Side-chain choices in a minibinder against thioredoxin

The target is a thioredoxin, a small redox protein, from the Methanomada group. Its binding site is a largely nonpolar surface of loops, bordered by helices and strands.

Target sequence: MSKVKIELFTSPMCPHCPAAKRVVEEVANEMPDAVEVEYINVMENPQKAMEYGIMAVPTIVINGDVEFIGAPTKEALVEAIKKRL

Starting minibinder, 79 residues: SNFVKNLVKFLRKNLPKETMDKAMLMAMLFGFDAQNPRESMEKVLEAMKKLDRRAWREARRAYKEQVKIADAEEAAQNQ

Computed backbone of the complex, before any changes:
């Protein structure tokens, strides 16, 4: 069965992106068999950001759906993942 | 909030593709802050002005119209 795919979009100059990255890393480490994570720097891969219509960072896409615009809490991220398991 | 989502939808609908692409590239370059979207959009517009004045005028006009719509919706909800 496929894992839940998380795509975290960031930029080097993004002040709230480190907080989003820590939350995503924690959840990925706690749910390694349920979650697959891709970290996307929008300056290095602008095409993917354009495909999802992402203008703001941090943004989290879950199974192709833009789910969080801004850094979520760990609890909110876990809840969103569980809805897809 | 919905402001960022509605802003992007409005700009994509109302701007020429070339102008929207430039706005997206400036947003990516400067790291458009999801938690400070109005300030971020002003930085995008300032950068566009230096890059391409015609694109800047188009983007500024569309942005001001979307802000006007958003402000009117907020005012109606607060009554």
């Amino acid at each position: 069965m496929s894992k839940v795919k998380i795509e975290l979009f960031t930029s080097p100059m993004c002040p709230h992106c480190p907080a989003a990255k820590r939350v995503v890393e924690e959840v990925a480490n706690e749910m390694p068999d349920a979650v697959e994570v891709e970290y996307i720097n929008v300056m290095e891969n602008p095409q993917k950001a354009m495909e999802y219509g992402i203008m703001a960072v941090p943004t989290i896409v879950i199974n192709g759906d833009v789910e969080f615009i801004g850094a979520p809490t760990k609890e909110a991220l876990v809840e969103a993942i569980k809805k897809r398991l | 909030s919905n402001f960022v989502k509605n802003l992007v939808k409005f700009l994509r609908k109302n701007l020429p593709k070339e102008t929207m692409d430039k706005a997206m590239l400036m947003a990516m370059l400067f790291g458009f802050d999801a938690q400070n979207p109005r300030e971020s959009m002003e930085k995008v517009l300032e950068a566009m002005k230096k890059l391409d004045r015609r694109a800047w005028r188009e983007a500024r006009r569309a942005y001001k119209e979307q802000v006007k719509i958003a402000d009117a919706e907020e005012a109606a909800q607060n009554q």

Every structure and binding outcome here comes from prediction rather than experiment.

Initially, the binder's Val8, Leu11, Met24, Ala27, Phe32 and Met41 surround target Met55, while its loop residues Phe32 and Ala34 form backbone hydrogen bonds with target Val57. All mutations are in the binder, and each variant is compared with the parent sequence, the best design up to that point.

Carrying M28Y, the binder is predicted to bind far more strongly. In helix 2, Met28 rests against target Val42, Pro46, Ala49 and Met50. Tyrosine keeps these contacts, reaches Ile54 and Met55, and hydrogen-bonds to the backbone of Met50 and Ile54. Its ring probably fills the nonpolar hollow while its hydroxyl satisfies polar backbone groups. This variant becomes the parent sequence.

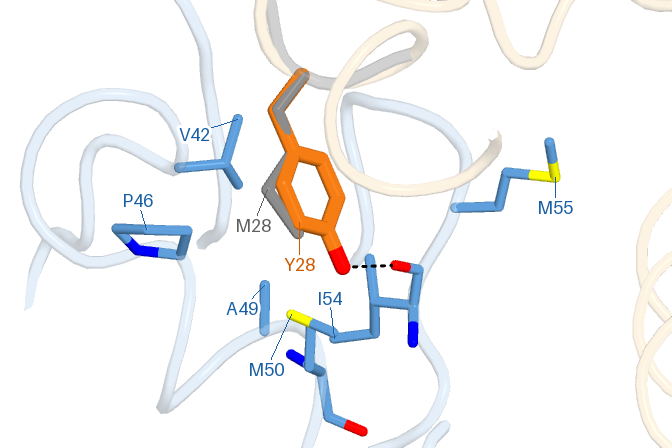
M28Y, with the old side chain gray, the new one orange, and target Val42, Pro46, Ala49, Met50, Ile54 and Met55 blue. Here and below, any dashes link polar atoms that lie close in one sampled model; the text goes by what most predictions agree on, which may be fewer bonds.

K5R+F30L seems to help predicted binding. In helix 1, Arg5 retains lysine's contact with target Ile69 and adds hydrogen bonds to the backbone of Val66 and Glu67. Leu30 gives up phenylalanine's faint contact with target Met13, and binder Leu29 now meets target Met43. Arginine's branched, hydrogen-donating tip may explain the gain, though its effect is not isolated. Both mutations are kept.

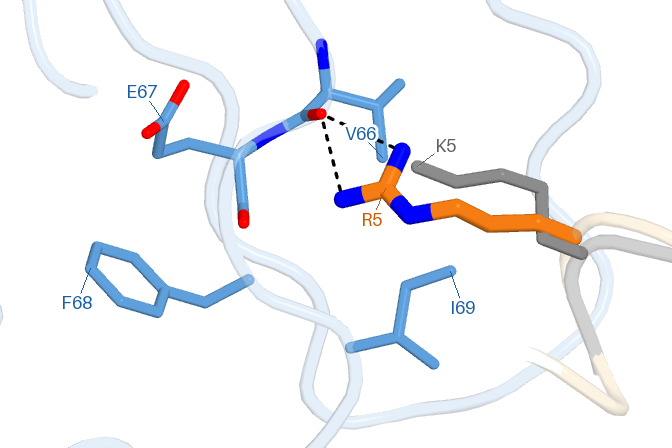
K5R beside target Val66, Glu67, Phe68 and Ile69.

In brief, the prediction for A23Y+F32Y is far worse. In the parent sequence, Ala23 grazes target Met55, while Phe32 lies against Met55 and Ala56. The variant cannot be placed reliably on the target. A buried hydroxyl at position 32 or crowding at 23 could be responsible.

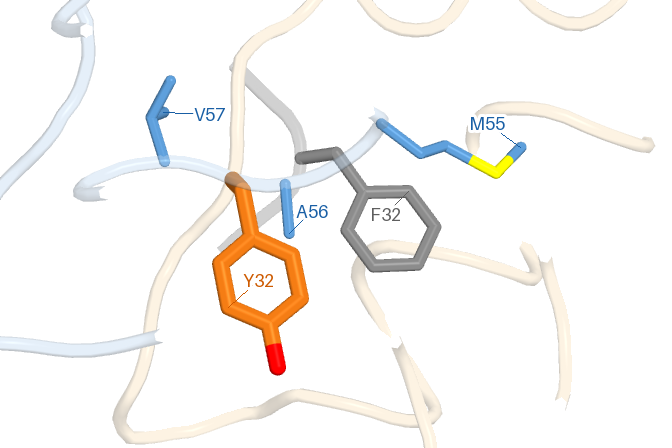
F32Y, overlaid on the parent pose, with target Met55, Ala56 and Val57.

With V4W+M24W+G31L present, the binder's hold is expected to loosen greatly. Val4 normally touches target Ile69, Met24 lies across target Met50 and Gly53 to Met55, and Gly31 skims target Ser11 and Val57. All three replacements are larger, which suggests crowding, but there is no dependable pose to inspect.

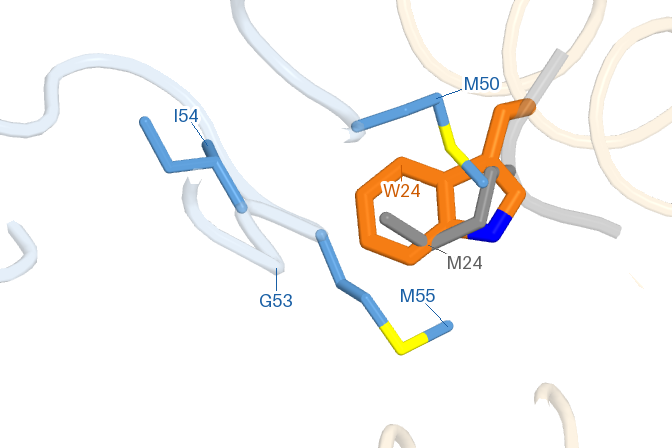
M24W with target Met50, Gly53, Ile54 and Met55.

Carrying L11V, the design is predicted to be a much weaker binder. The shorter side chain in helix 1 no longer reaches target Met55, and binder Val8 and Met41 lose that residue too. Valine, which also suits helices less well, probably unsettles the surrounding packing. New contacts with target Gly53 and His16 do not compensate.

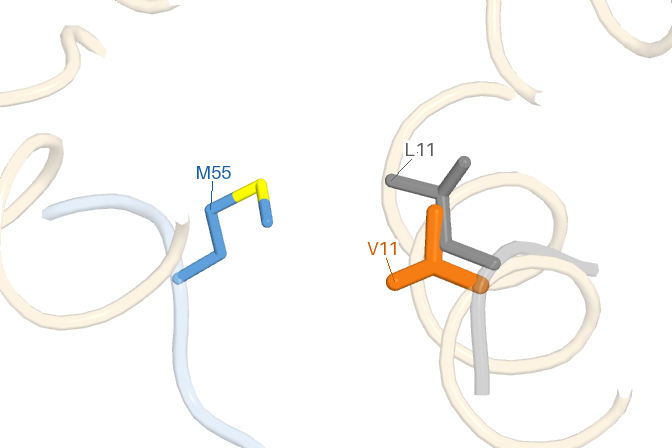
L11V beside target Met55.

R5G+A27G appears to hurt modelled binding badly. Gly5 loses arginine's hydrogen bonds to the target strand and most of its contact with Ile69. Gly27 leaves target Met55, as do binder Leu11 and Met24. Besides removing side chains, the glycines may destabilize their helices.

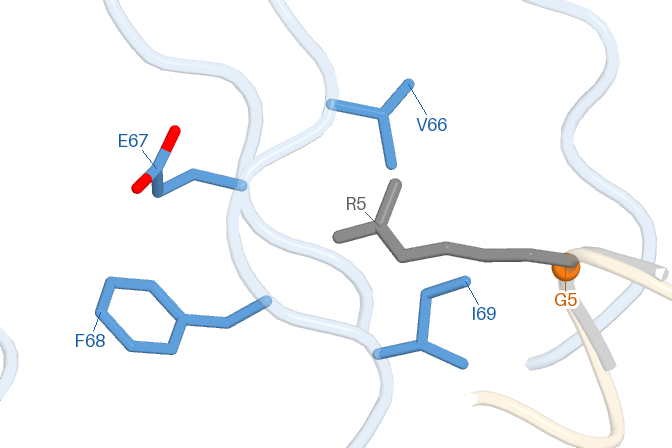
R5G beside target Val66, Glu67, Phe68 and Ile69.

The computed verdict on L29K+Q35F is much worse. Lys29 only brushes target Met43, where leucine packed, and Phe35 in the loop loses glutamine's contact with target His16. The whole binder shifts, pulling its Arg5 away from the backbone of target Val66 and Glu67. Either mutation could contribute to that movement.

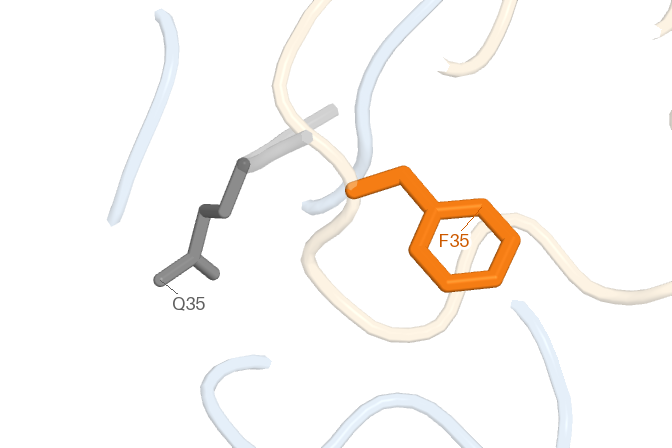
Q35F, with the parent binder overlaid on the new pose and no target residue near enough to draw.

Given L11Y+G31A, the predicted grip weakens sharply. Tyr11 still touches target Met55, and Ala31 meets target Met13, where glycine only skimmed Ser11 and Val57. These contacts do not explain the loss. Tyrosine may be too bulky, or the loop may need a backbone shape that favors glycine.

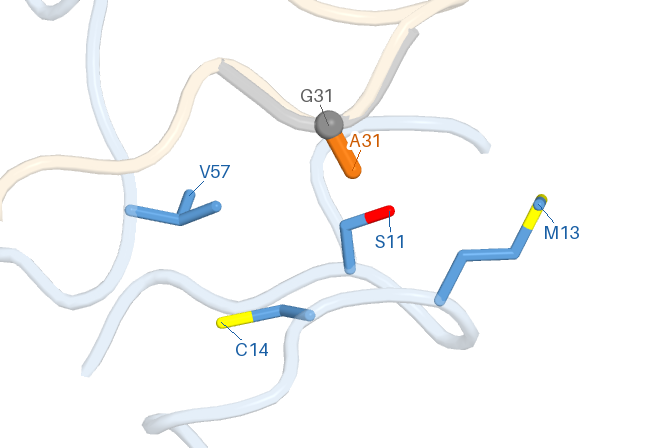
G31A with target Ser11, Met13, Cys14 and Val57.

Carrying R12K+D21Q+A76K, the binder is expected to bind about as well as the parent sequence. Position 12 stays at the fringe near target Gly53, Gln21 touches target Met50 more lightly than aspartate did, and position 76 in helix 4 remains outside the interface. These peripheral changes seem tolerated, but are not kept.

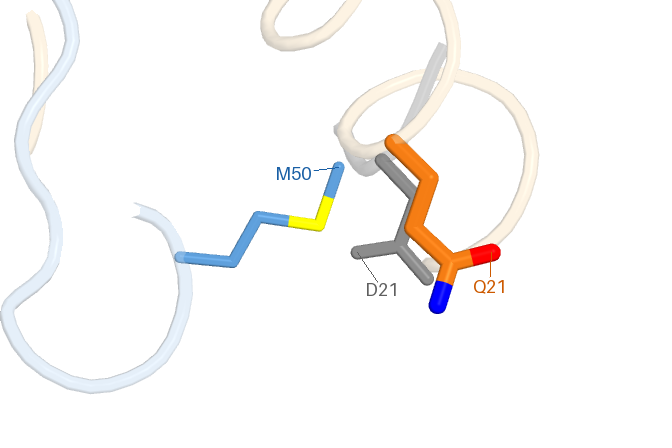
D21Q beside target Met50.

F32G looks very damaging to predicted binding. It removes the ring that covers target Met55 and Ala56, and no reliable complex emerges. Glycine could in principle keep the backbone hydrogen bond to target Val57, so the side chain probably matters both for packing and for holding the loop in shape.

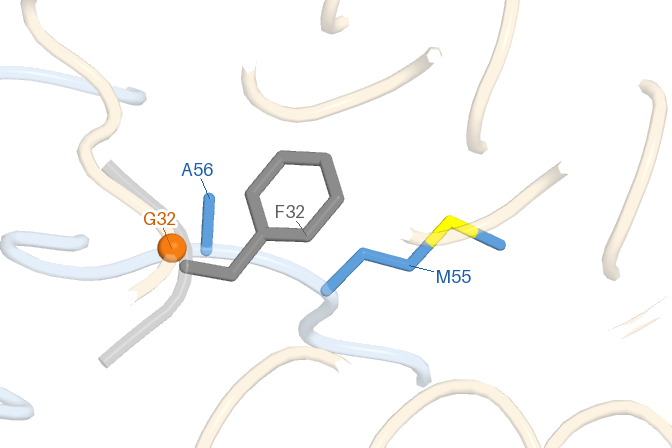
F32G beside target Met55 and Ala56.

Summed up, R5V+M24Y+D33M is computed to be far worse. Valine cannot reproduce Arg5's hydrogen bonds to the target strand, and methionine is a poor substitute for Asp33's bond to target His16. Tyr24 adds a rigid ring where methionine lay along target Met50 to Met55. Without a trustworthy pose, these remain possible causes.

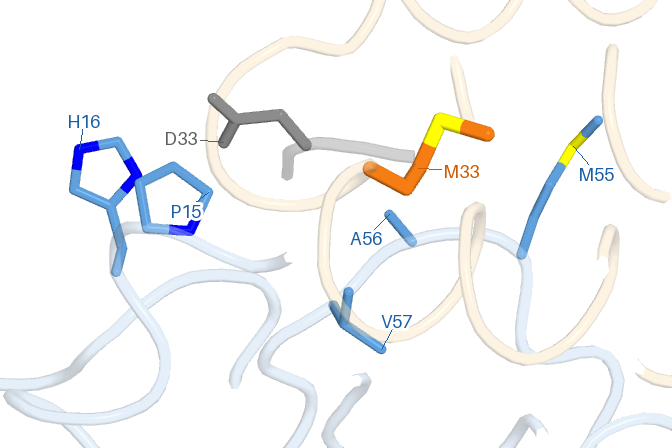
D33M, overlaid on the parent pose, with target Pro15, His16, Met55, Ala56 and Val57.

With M24K+Q35D in place, the modelled hold slackens severely, and the binder's position becomes uncertain. Lys24 brings a charge to the nonpolar patch around target Met55, which is probably costly to bury. Asp35 shortens and charges the side chain that met target His16.

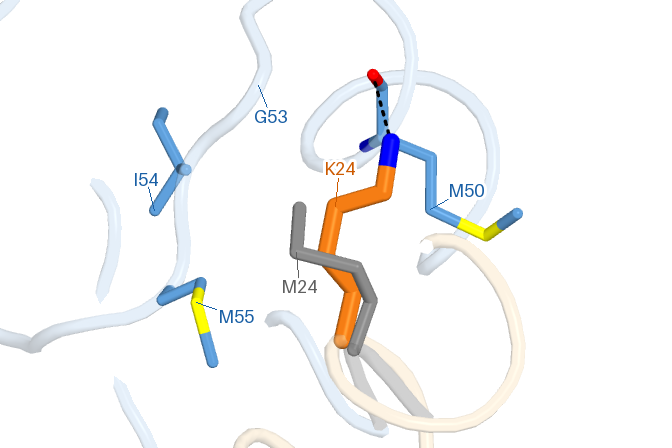
M24K with target Met50, Gly53, Ile54 and Met55.

Carrying V4I+L25V, the binder has about the same predicted strength. Ile4 keeps target Ile69 and adds Ala56, whereas Val25 loses leucine's contact with target Met50. Some packing on target Met43 and Ile54 also lapses. Gains and losses may cancel, and the parent sequence stands.

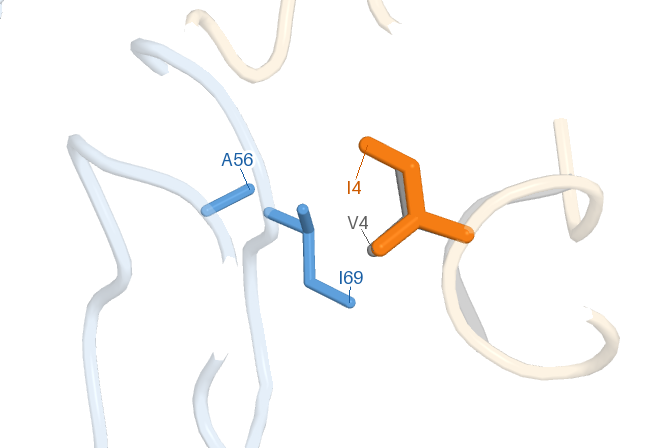
V4I beside target Ala56 and Ile69.

M24W+Y28I seems to hurt computed binding. Ile28 reaches only target Val42 and Met43, forfeiting tyrosine's hydrogen bonds. Trp24 moves into the vacated space, touching target Pro46, Ala49 and Met50 and bonding to the backbone of Ile54. An aromatic hydrogen-bond donor thus occupies the hollow again, but apparently compensates only partly.

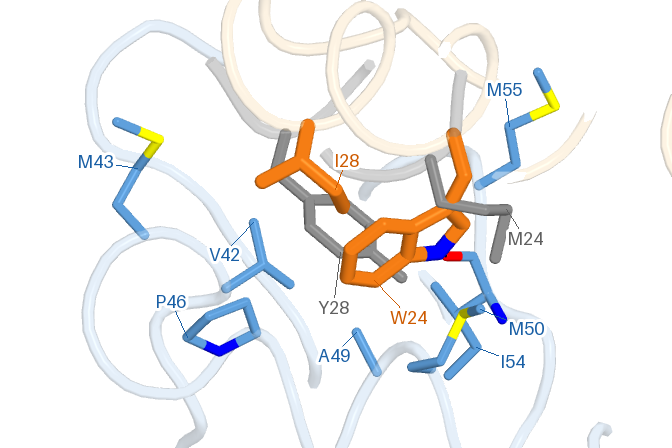
M24W+Y28I with target Val42, Met43, Pro46, Ala49, Met50, Ile54 and Met55.

In a word, the prediction for L11S+D21N is worse. Small, polar Ser11 loses target Met55, as does binder Met41, and Asn21 retains little of aspartate's contact with target Met50. This again suggests that leucine supports the local packing, although the contacts do not explain why the penalty is milder than for L11V.

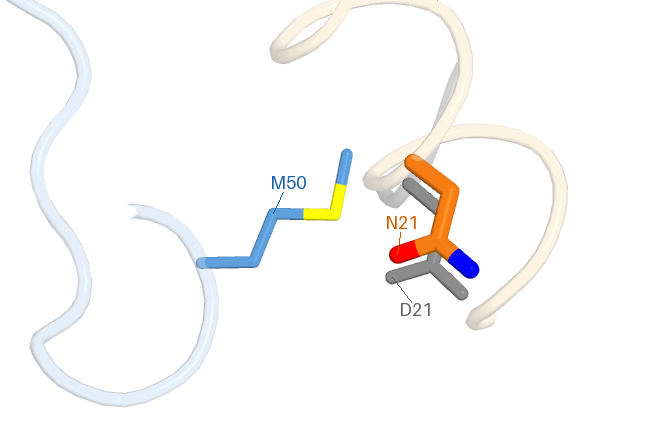
D21N beside target Met50.

Once D21P+L25I is introduced, the hold is predicted to loosen. Both positions still touch target Met50, so the contacts offer no explanation. Proline and beta-branched isoleucine restrict the backbone and may alter how helix 2 sits.

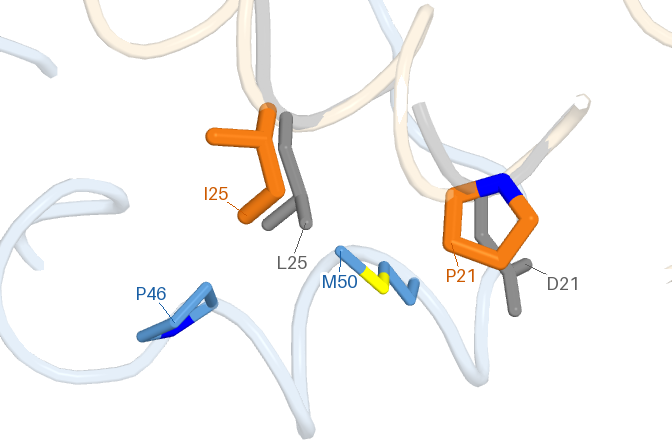
D21P+L25I beside target Pro46 and Met50.

Carrying A23V+L29K+D33Y, the binder is predicted to bind more strongly. Tyr33 trades aspartate's hydrogen bond with target His16 for packing across Met13, Cys14, Pro15 and Val57. Val23, like alanine, only grazes target Met55, and Lys29 eases away from target Met43. Binder Val4 gains target Ala56, while binder Leu11 and Met41 lose Met55 and binder Met24 loses Met50. The ring's nonpolar coverage plausibly outweighs these losses, though it is not tested alone. Lys29 is evidently tolerable here, pointing to Q35F as the likelier problem in L29K+Q35F. All three mutations enter the parent sequence.

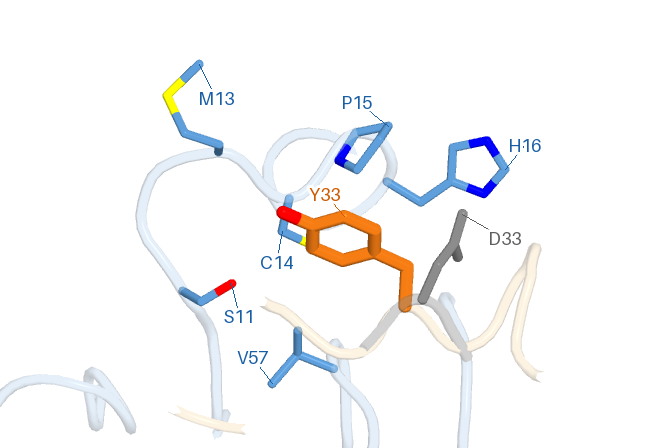
D33Y with target Ser11, Met13, Cys14, Pro15, His16 and Val57.

V8F+R12K+Q35N seems to matter little for predicted binding. Phe8 keeps target Met55 and adds Gly53, Lys12 loses arginine's marginal contacts, and Asn35 keeps target His16 but not Pro15. Binder Met24 also loses target Ile54. The added bulk brings no net benefit in this combination, which is not kept.

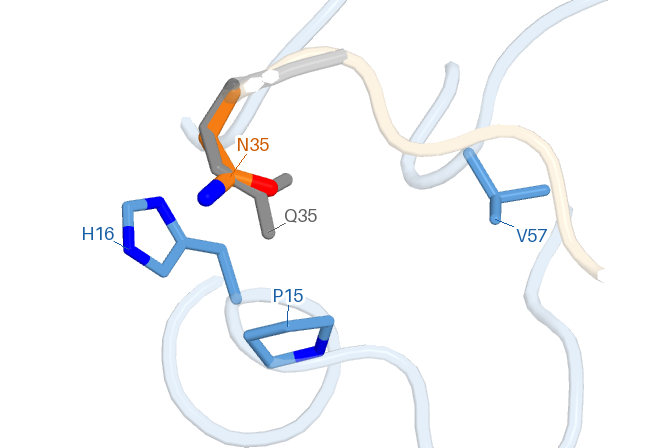
Q35N beside target Pro15, His16 and Val57.

The best design overall carries K5R+A23V+M28Y+L29K+F30L+D33Y. It has a confidently modelled interface and is predicted to bind far better than the starting design.

Final sequence: SNFVRNLVKFLRKNLPKETMDKVMLMAYKLGFYAQNPRESMEKVLEAMKKLDRRAWREARRAYKEQVKIADAEEAAQNQ

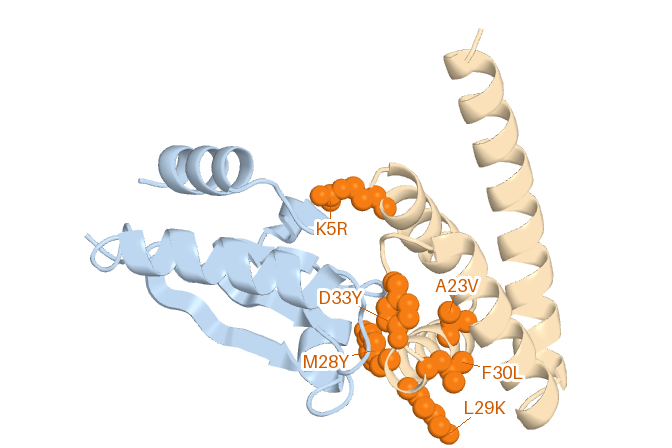
The final complex, with the target pale blue, the binder pale orange, and side chains that differ from the start as orange spheres.

The predictions favor a binder that encloses target Met55 in nonpolar side chains, here Val8, Met24, Ala27 and Phe32, while the backbone of Phe32 and Ala34 pairs with target Val57. Single mutations give the clearest support to binder Tyr28, which combines ring packing with hydrogen bonds to the target backbone, and to Phe32 and Leu11. Leucine's role may be structural, since its Met55 contact is absent from the final model.

Combined mutations also favor arginine at binder position 5, facing the backbone of target Val66 and Glu67, and tyrosine at 33, covering target Met13 to Pro15. A neutral amide at 35 appears to suit target His16, while positions 12 and 76 tolerate lysine. The predictions argue against removing the Phe32 ring or shortening Leu11 and, less certainly, against charge or large rings at 24, replacing Gly31, and putting glycine or proline at the helical contact positions tested.